Substitutions in a minibinder directed against HicA

The target was the bacterial protein HicA, with the sequence: MNKSHRSTLLAIFSLPVPATLEWRKIESLFVALGAQTIEGNGSRVRFELNGIIGTFHRPHPAKEAKPYQVKDARAFLENAGVKP

The starting minibinder had the sequence: SKLAELERADPIFDEVVADIFRRYDFSAKEKRELKDAMFYVWNGYANLAVLNPNLTLADALDEYDVEGAEGLPPELKPYMREFAREMLDWLAR

The two are predicted to dock like this:
């Protein structure tokens, strides 16, 4: 996990929830942590990490994750045993 | 498996969303706002069902506050109630 991934991890756990965090950075972090990507139809994507499945929709057309998506990412990481 | 349960529900979600959007003449702004709320609810109750293995997707949705979606204008709440009702009907079959 590089410094960019570490920065993304810290941002996901920040209060208040960041409005500027790009979804692609969250997804890259998940993959770097060893999550398996499970592609769905359209924008739907799931990740499996340490037996935890997280369900998401990639934001479109915006690049930035919506606040609820950052909160979902935080919960997924917490449930999978990942801490900042 | 929970993944298999979620994957079986995916086409149900897609069809219910499409049915509601066919039923009414929403503006582009309204479609965007409703889509965001429907994704919020879908992600939320799917994730709840993952964390509670004994909880079905129908049970998770029944417990979920579908009208509490972030950024949902009050005038769109009836359509979220309709979405939740149709999802529950499908998932309970």
């Amino acid at each position: 996990m590089n410094k960019s991934h570490r920065s993304t991890l810290l941002a996901i756990f920040s209060l208040p929830v960041p409005a500027t965090l790009e979804w692609r950075k969250i997804e890259s972090l998940f993959v770097a942590l060893g999550a398996q990507t499970i592609e769905g139809n359209g924008s739907r994507v799931r990740f499996e990490l340490n037996g935890i499945i997280g369900t998401f929709h990639r934001p479109h057309p915006a690049k930035e994750a919506k606040p609820y998506q950052v909160k979902d990412a935080r919960a997924f990481l917490e449930n999978a045993g990942v801490k900042p | 498996s929970k993944l298999a349960e979620l994957e079986r529900a995916d086409p149900i979600f897609d069809e219910v969303v499409a049915d509601i959007f066919r039923r009414y003449d929403f503006s582009a702004k309204e479609k965007r706002e409703l889509k965001d709320a429907m994704f919020y609810v879908w992600n939320g109750y799917a994730n709840l069902a993952v964390l509670n293995p004994n909880l079905t997707l129908a049970d998770a949705l029944d417990e979920y506050d579908v009208e509490g979606a972030e950024g949902l204008p009050p005038e769109l709440k009836p359509y979220m109630r309709e979405f939740a009702r149709e999802m529950l009907d499908w998932l309970a079959r």

Every structure and binding outcome described here came from prediction, with nothing measured experimentally.

The first mutant changed the binder from E to M at position 7, D to Q at position 14 and Y to W at position 40. In the starting design, which served as the initial reference, E7 grazed target I38 and R46, D14 formed a salt bridge with target R44, and Y40 rested against target Y68. Predicted binding was much weaker. The binder could not be placed reliably on HicA. A lost salt bridge and extra bulk beside Y68 were both plausible causes, but their effects could not be separated.

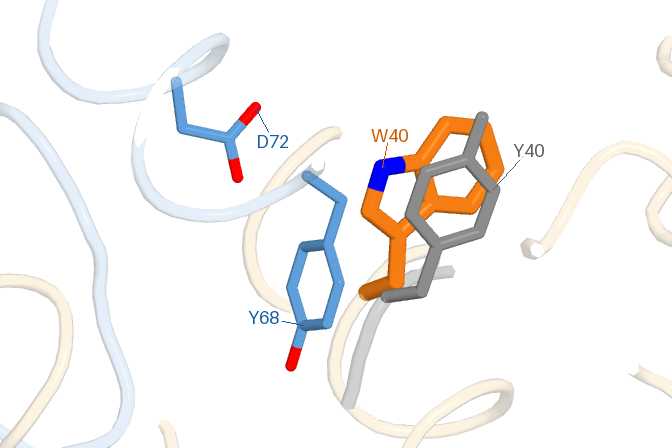
Y to W at position 40, overlaid on the reference pose near target Y68 and D72, with the old side chain in gray, the new one in orange and target residues in blue. Here and below, any dashes link polar atoms that lie close in one sampled model; only those that persist from model to model count as bonds in the text.

The next substitution was N to E at position 47, where the asparagine had hydrogen-bonded to the backbone of target T55. This mutant underperformed the reference in silico. The glutamate found no stable partner, and the binder shifted, gaining contacts with target I53, Y68 and T55 through K2, D36 and F39 while losing those made by L6, V50 and L51. A backbone hydrogen bond demands close geometric agreement, and the longer side chain probably did not fit.

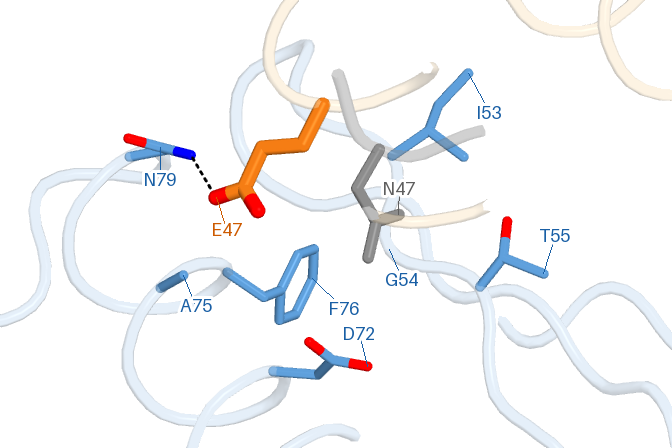
N to E at position 47, with surrounding target residues including I53, T55, D72 and N79.

Binder D10 lay against target R44 and formed salt bridges with both R44 and R46. Changing D to P at position 10 was predicted to impair binding severely. No dependable pose emerged. Proline removed the charge that complemented the arginines and, lacking a backbone amide hydrogen, may also have disturbed the first helix.

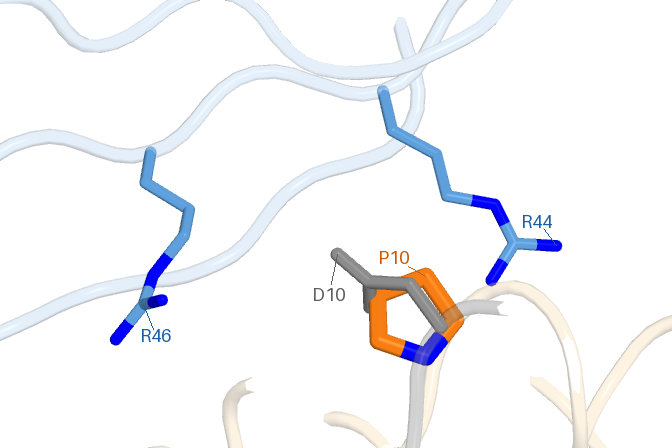
D to P at position 10, beside target R44 and R46.

The same arginine-pairing aspartate was replaced in the following mutant, D to F at position 10. Predicted binding was again far weaker, and the placement of the binder was uncertain. Phenylalanine is more compatible with a helix than proline and can stack against arginine, so the shared result pointed to loss of the carboxylate as the main problem.

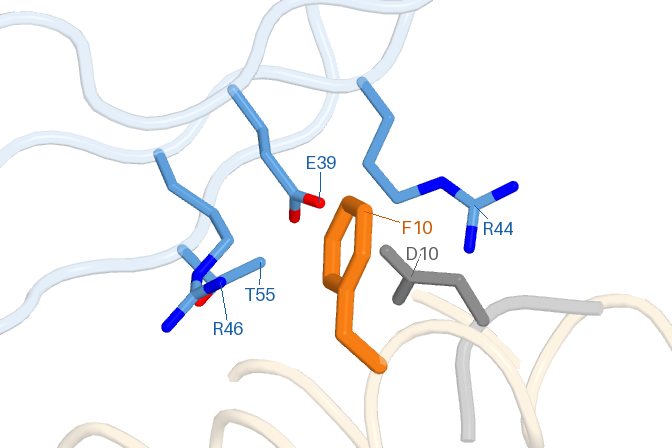
D to F at position 10, with target E39, R44, R46 and T55.

In the second helix, W to Y at position 42 was combined with N to V at position 43 and N to Q at position 47. W42 had only skimmed the target, whereas N43 lay against target F56 and hydrogen-bonded to H57, and N47 bonded to the backbone of target T55. The combination underperformed in silico. Binder Y42 remained marginal, V43 leaned on target T55, and Q47 made only glancing contacts. The loss of the asparagines' hydrogen bonds offered a likely explanation, although no single substitution could be blamed.

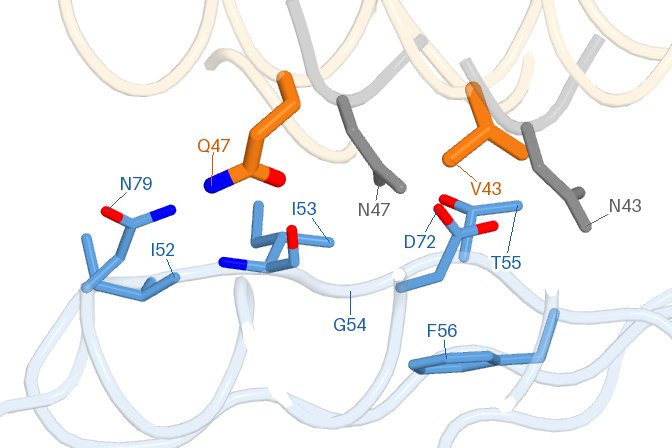
N to V at position 43 and N to Q at position 47, with target residues including I53, G54, T55 and F56.

Another mutant carried Y to Q at position 40, replacing the ring that had rested on target Y68. It outperformed the starting design in silico by a wide margin and became the reference. Glutamine kept the contact, and binder E70, in a loop, now lay against Y68 and hydrogen-bonded to its backbone. The slimmer, more flexible side chain may have left room for this loop to approach, a reading consistent with the earlier result for the mutant containing tryptophan here.

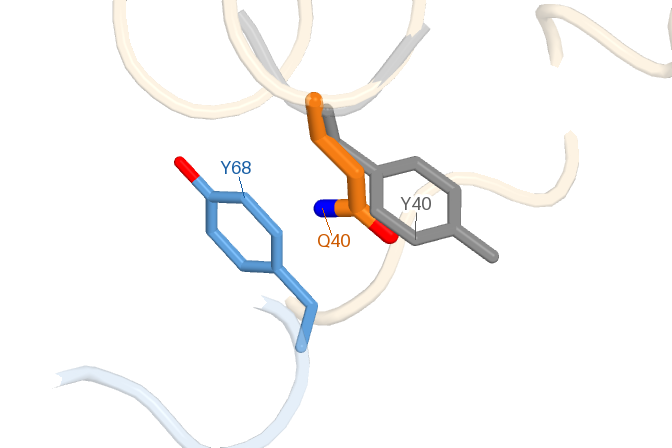
Y to Q at position 40, next to target Y68.

With Q40 retained, L to S at position 51 replaced a leucine that had packed against target N79. Predicted binding weakened, even though the serine formed a hydrogen bond to N79. Such a bond must compete with water, and it probably did not repay the loss of leucine's larger packing surface.

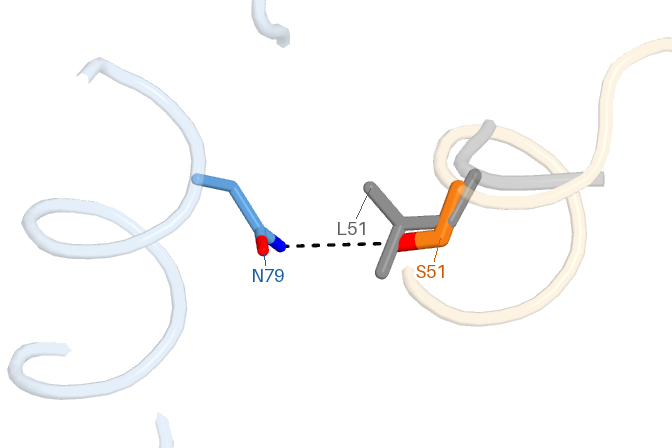
L to S at position 51, next to target N79.

The next mutant joined L to M at position 6, D to A at position 36 and N to L at position 43. In the reference, L6 touched target R46, D36 formed a salt bridge with target K66, and N43 sat against target T55 and F56 while hydrogen-bonding to H57. Together, the substitutions were predicted to impair binding greatly. The complex could not be modelled with confidence. Removing a charge pair and a hydrogen-bonding group at once may have been responsible, though the individual costs remained unknown.

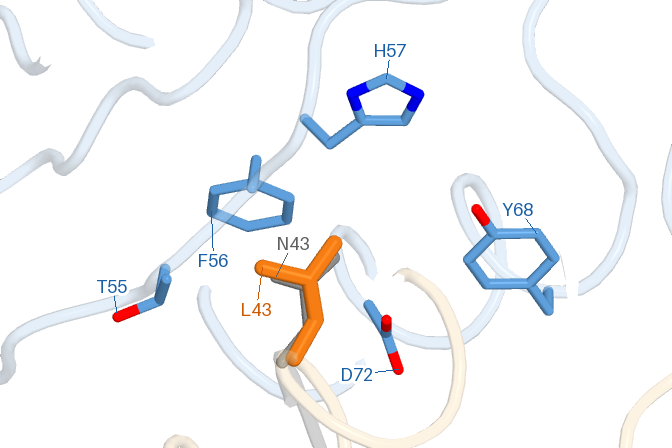
N to L at position 43, among target T55, F56, H57, Y68 and D72.

Substituting F to Y at position 39 added a hydroxyl to the ring that lay against target H57. Predicted binding was essentially unchanged, and the reference kept phenylalanine. Tyrosine likewise packed against H57, suggesting that the aromatic ring supplied the contact and the hydroxyl mattered little.

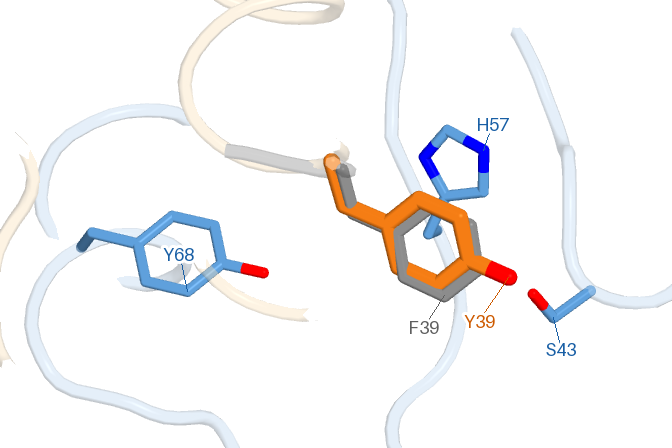
F to Y at position 39, with target S43, H57 and Y68.

The salt bridge between binder D14 and target R44 was the site of the next substitution, D to I at position 14. In silico, the mutant underperformed the reference. Isoleucine merely brushed target N41 and had no charge to offer the arginine. The penalty was smaller than those seen at position 10, suggesting that D14 played a supporting part at this basic patch.

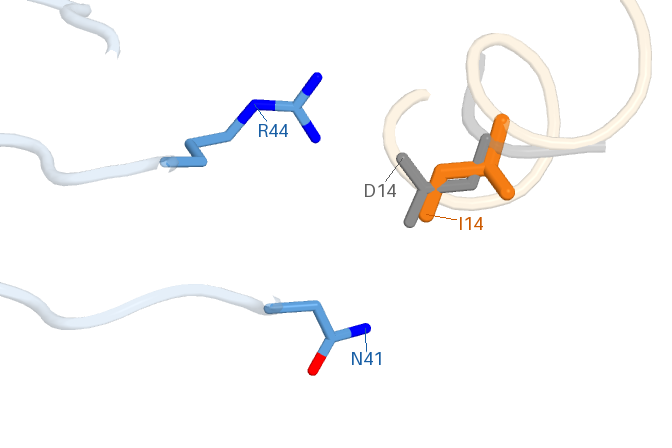
D to I at position 14, near target N41 and R44.

A further mutant comprised L to I at position 3, D to M at position 14 and L to D at position 51. The original residues had contacted target I38, R44 and N79, respectively. Much weaker binding was predicted, with no reliable arrangement of the two chains. Replacing D14 or L51 alone had already been unfavorable, so the losses may have compounded, although the replacements differed here and the effect at position 3 was not isolated.

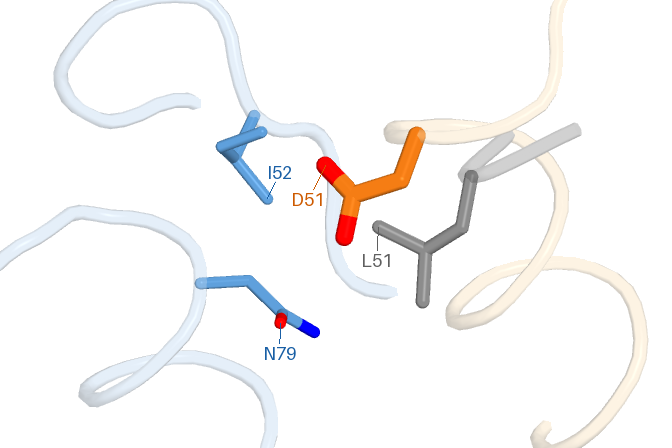
L to D at position 51, overlaid on the reference pose beside target I52 and N79.

Binder E7 had only light contact with target I38 and R46. Changing E to Q at position 7 left predicted binding about the same and was not carried forward. Glutamine grazed the same residues, while binder N47 gained packing against target T55. Unlike the nearby aspartates, E7 had formed no salt bridge, which probably explained why its charge was dispensable.

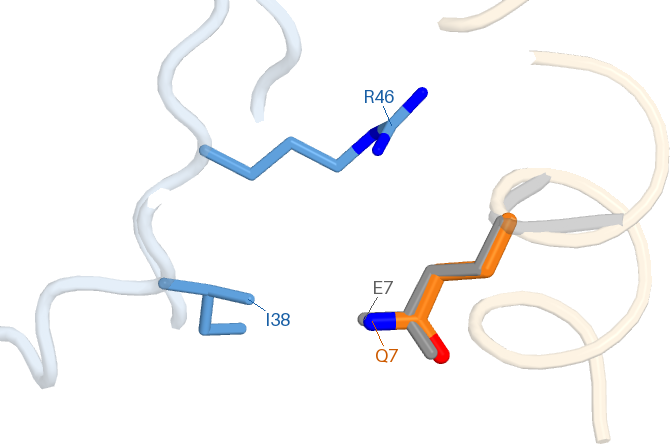
E to Q at position 7, near target I38 and R46.

Next, D to A at position 10 was accompanied by V to I at position 50 and L to F at position 51. D10 had paired with target R44 and R46, while V50 and L51 rested on target I53 and N79. This mutant underperformed heavily in silico and yielded no trustworthy pose. Given the earlier results at position 10, losing the aspartate could have sufficed, so little could be concluded about the larger hydrophobic residues.

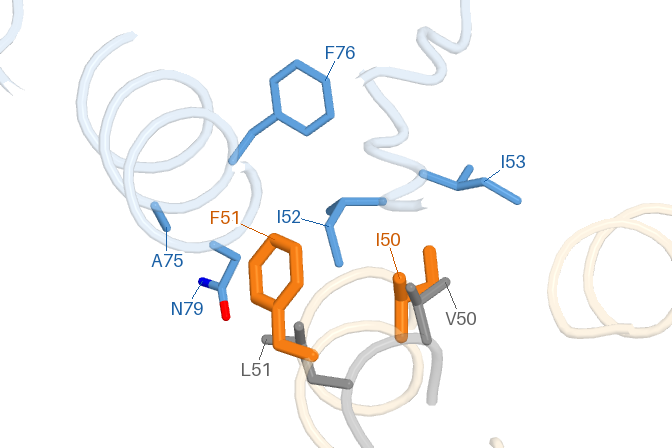
V to I at position 50 and L to F at position 51, with target I52, I53, A75, F76 and N79.

The substitution N to D at position 43 placed a charge on the residue that touched target T55 and F56 and hydrogen-bonded to H57. Predicted binding was much stronger, and this mutant, carrying Q40 and D43, became the reference. Aspartate preserved those contacts and added a hydrogen bond to the backbone of H57. Elsewhere, binder D14 gained a hydrogen bond to target N41, and binder N47 packed against target T55. Aspartate has nearly the shape of asparagine but accepts hydrogen bonds through both terminal atoms, an advantage that apparently outweighed its proximity to the negatively charged target D72.

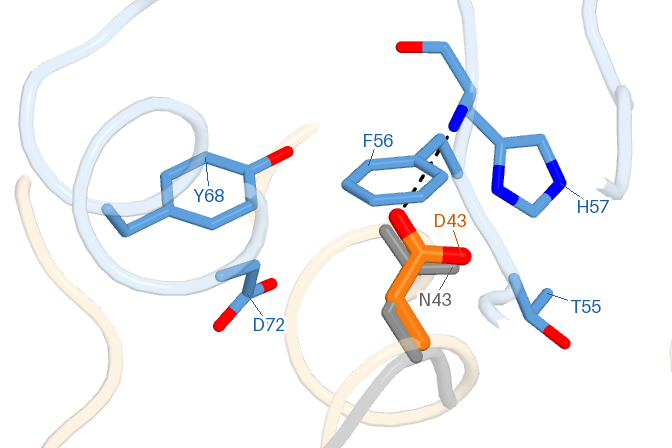
N to D at position 43, among target T55, F56, H57, Y68 and D72.

On this background, D to G at position 10 was combined with D to E at position 36 and A to L at position 46. D10 had engaged target R44 and R46, D36 had paired with target K66, and A46 had lightly touched target T55. A large impairment of binding was predicted, and the binder's position could not be established. Removal of D10 was again a likely contributor, leaving open whether the longer acid or the bulkier leucine carried a cost of its own.

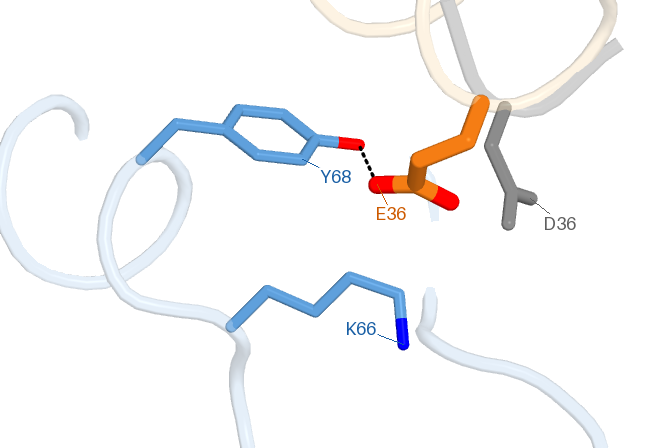
D to E at position 36, beside target K66 and Y68.

Three aromatic residues were then changed together: W to Y at position 42, Y to A at position 45 and Y to H at position 64. W42 had packed against target H57, whereas neither tyrosine made lasting contact with HicA. The set was predicted to improve binding, and all three substitutions entered the reference. Y42 only brushed target R44, R46 and H57, and A45 and H64 had no steady partners on the target. Binder D43 now packed against H57 and was no longer close to target D72, and binder A46 settled against target T55, although L6 lost its contact with target R46. The new side chains' own contacts did not explain the gain, which may have reflected a small adjustment of the second helix and could not be assigned to one substitution.

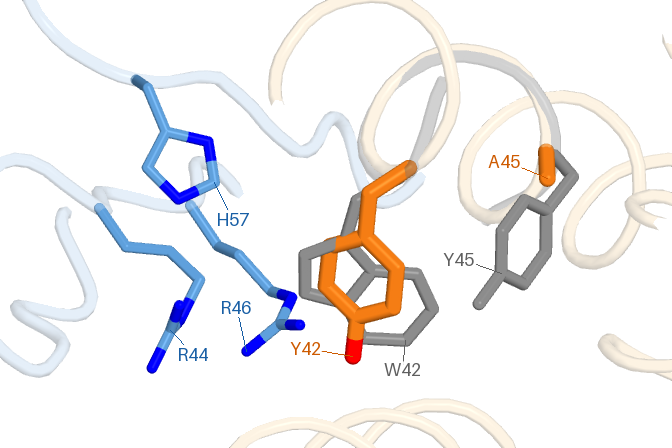
W to Y at position 42 and Y to A at position 45, with target R44, R46 and H57.

Binder N47, which packed against target T55 and hydrogen-bonded to its backbone, was altered by N to D at position 47. The mutant performed on a par with the reference in silico, and asparagine was retained. Aspartate kept the backbone bond but lay near the like charge of target D72, and binder D43 lost its packing against target H57. Alongside the glutamate and glutamine mutants, this suggested that length mattered more than charge here.

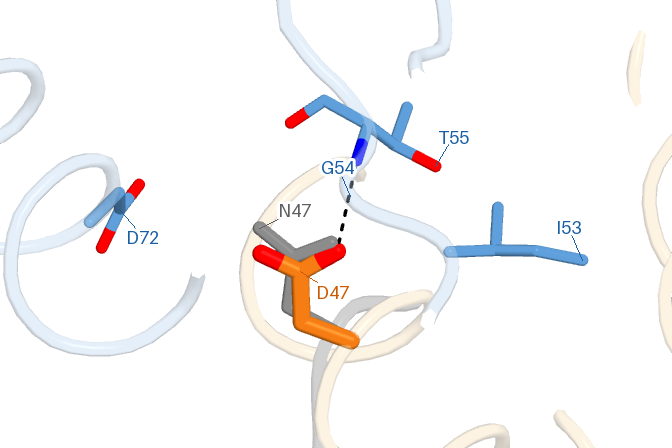
N to D at position 47, with target I53, G54, T55 and D72.

The best design overall therefore carried Y to Q at position 40, W to Y at position 42, N to D at position 43, Y to A at position 45 and Y to H at position 64. Its interface was modelled with confidence, and its predicted binding was far stronger than that of the starting design. Its sequence was: SKLAELERADPIFDEVVADIFRRYDFSAKEKRELKDAMFQVYDGAANLAVLNPNLTLADALDEHDVEGAEGLPPELKPYMREFAREMLDWLAR

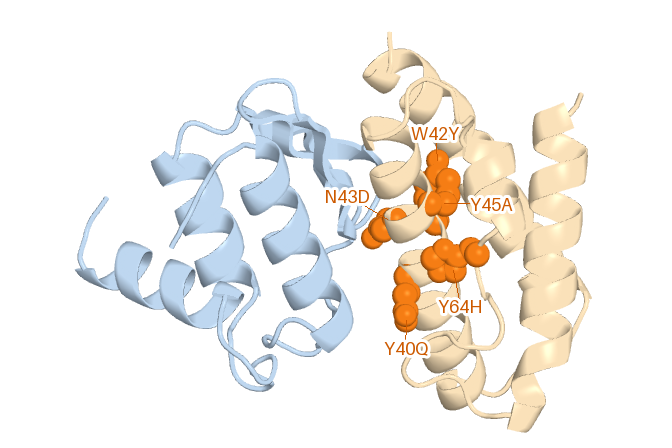
The final complex, with HicA in pale blue, the binder in pale orange and side chains that differ from the starting design as orange spheres.

Taken together, the predictions favored a binder that met the basic residues of HicA with carboxylates: D10 against target R44 and R46, supported by D14 against R44. Binder D36 paired similarly with target K66, though it was never changed alone. Along the target strand from T55 to H57, they favored short hydrogen-bonding side chains, namely aspartate at binder position 43 and asparagine or aspartate at 47, with either phenylalanine or tyrosine at 39. Glutamine was preferred at 40, with binder E70 joining it against target Y68, while binder L3, A46, V50 and L51 supplied nonpolar packing. The predictions argued against removing the acids at binder positions 10 and 14, placing a bulky ring at 40, lengthening the side chain at 47, or trading leucine for serine at 51. Hydrophobic residues at 43 also appeared unfavorable, although that evidence came only from combined substitutions.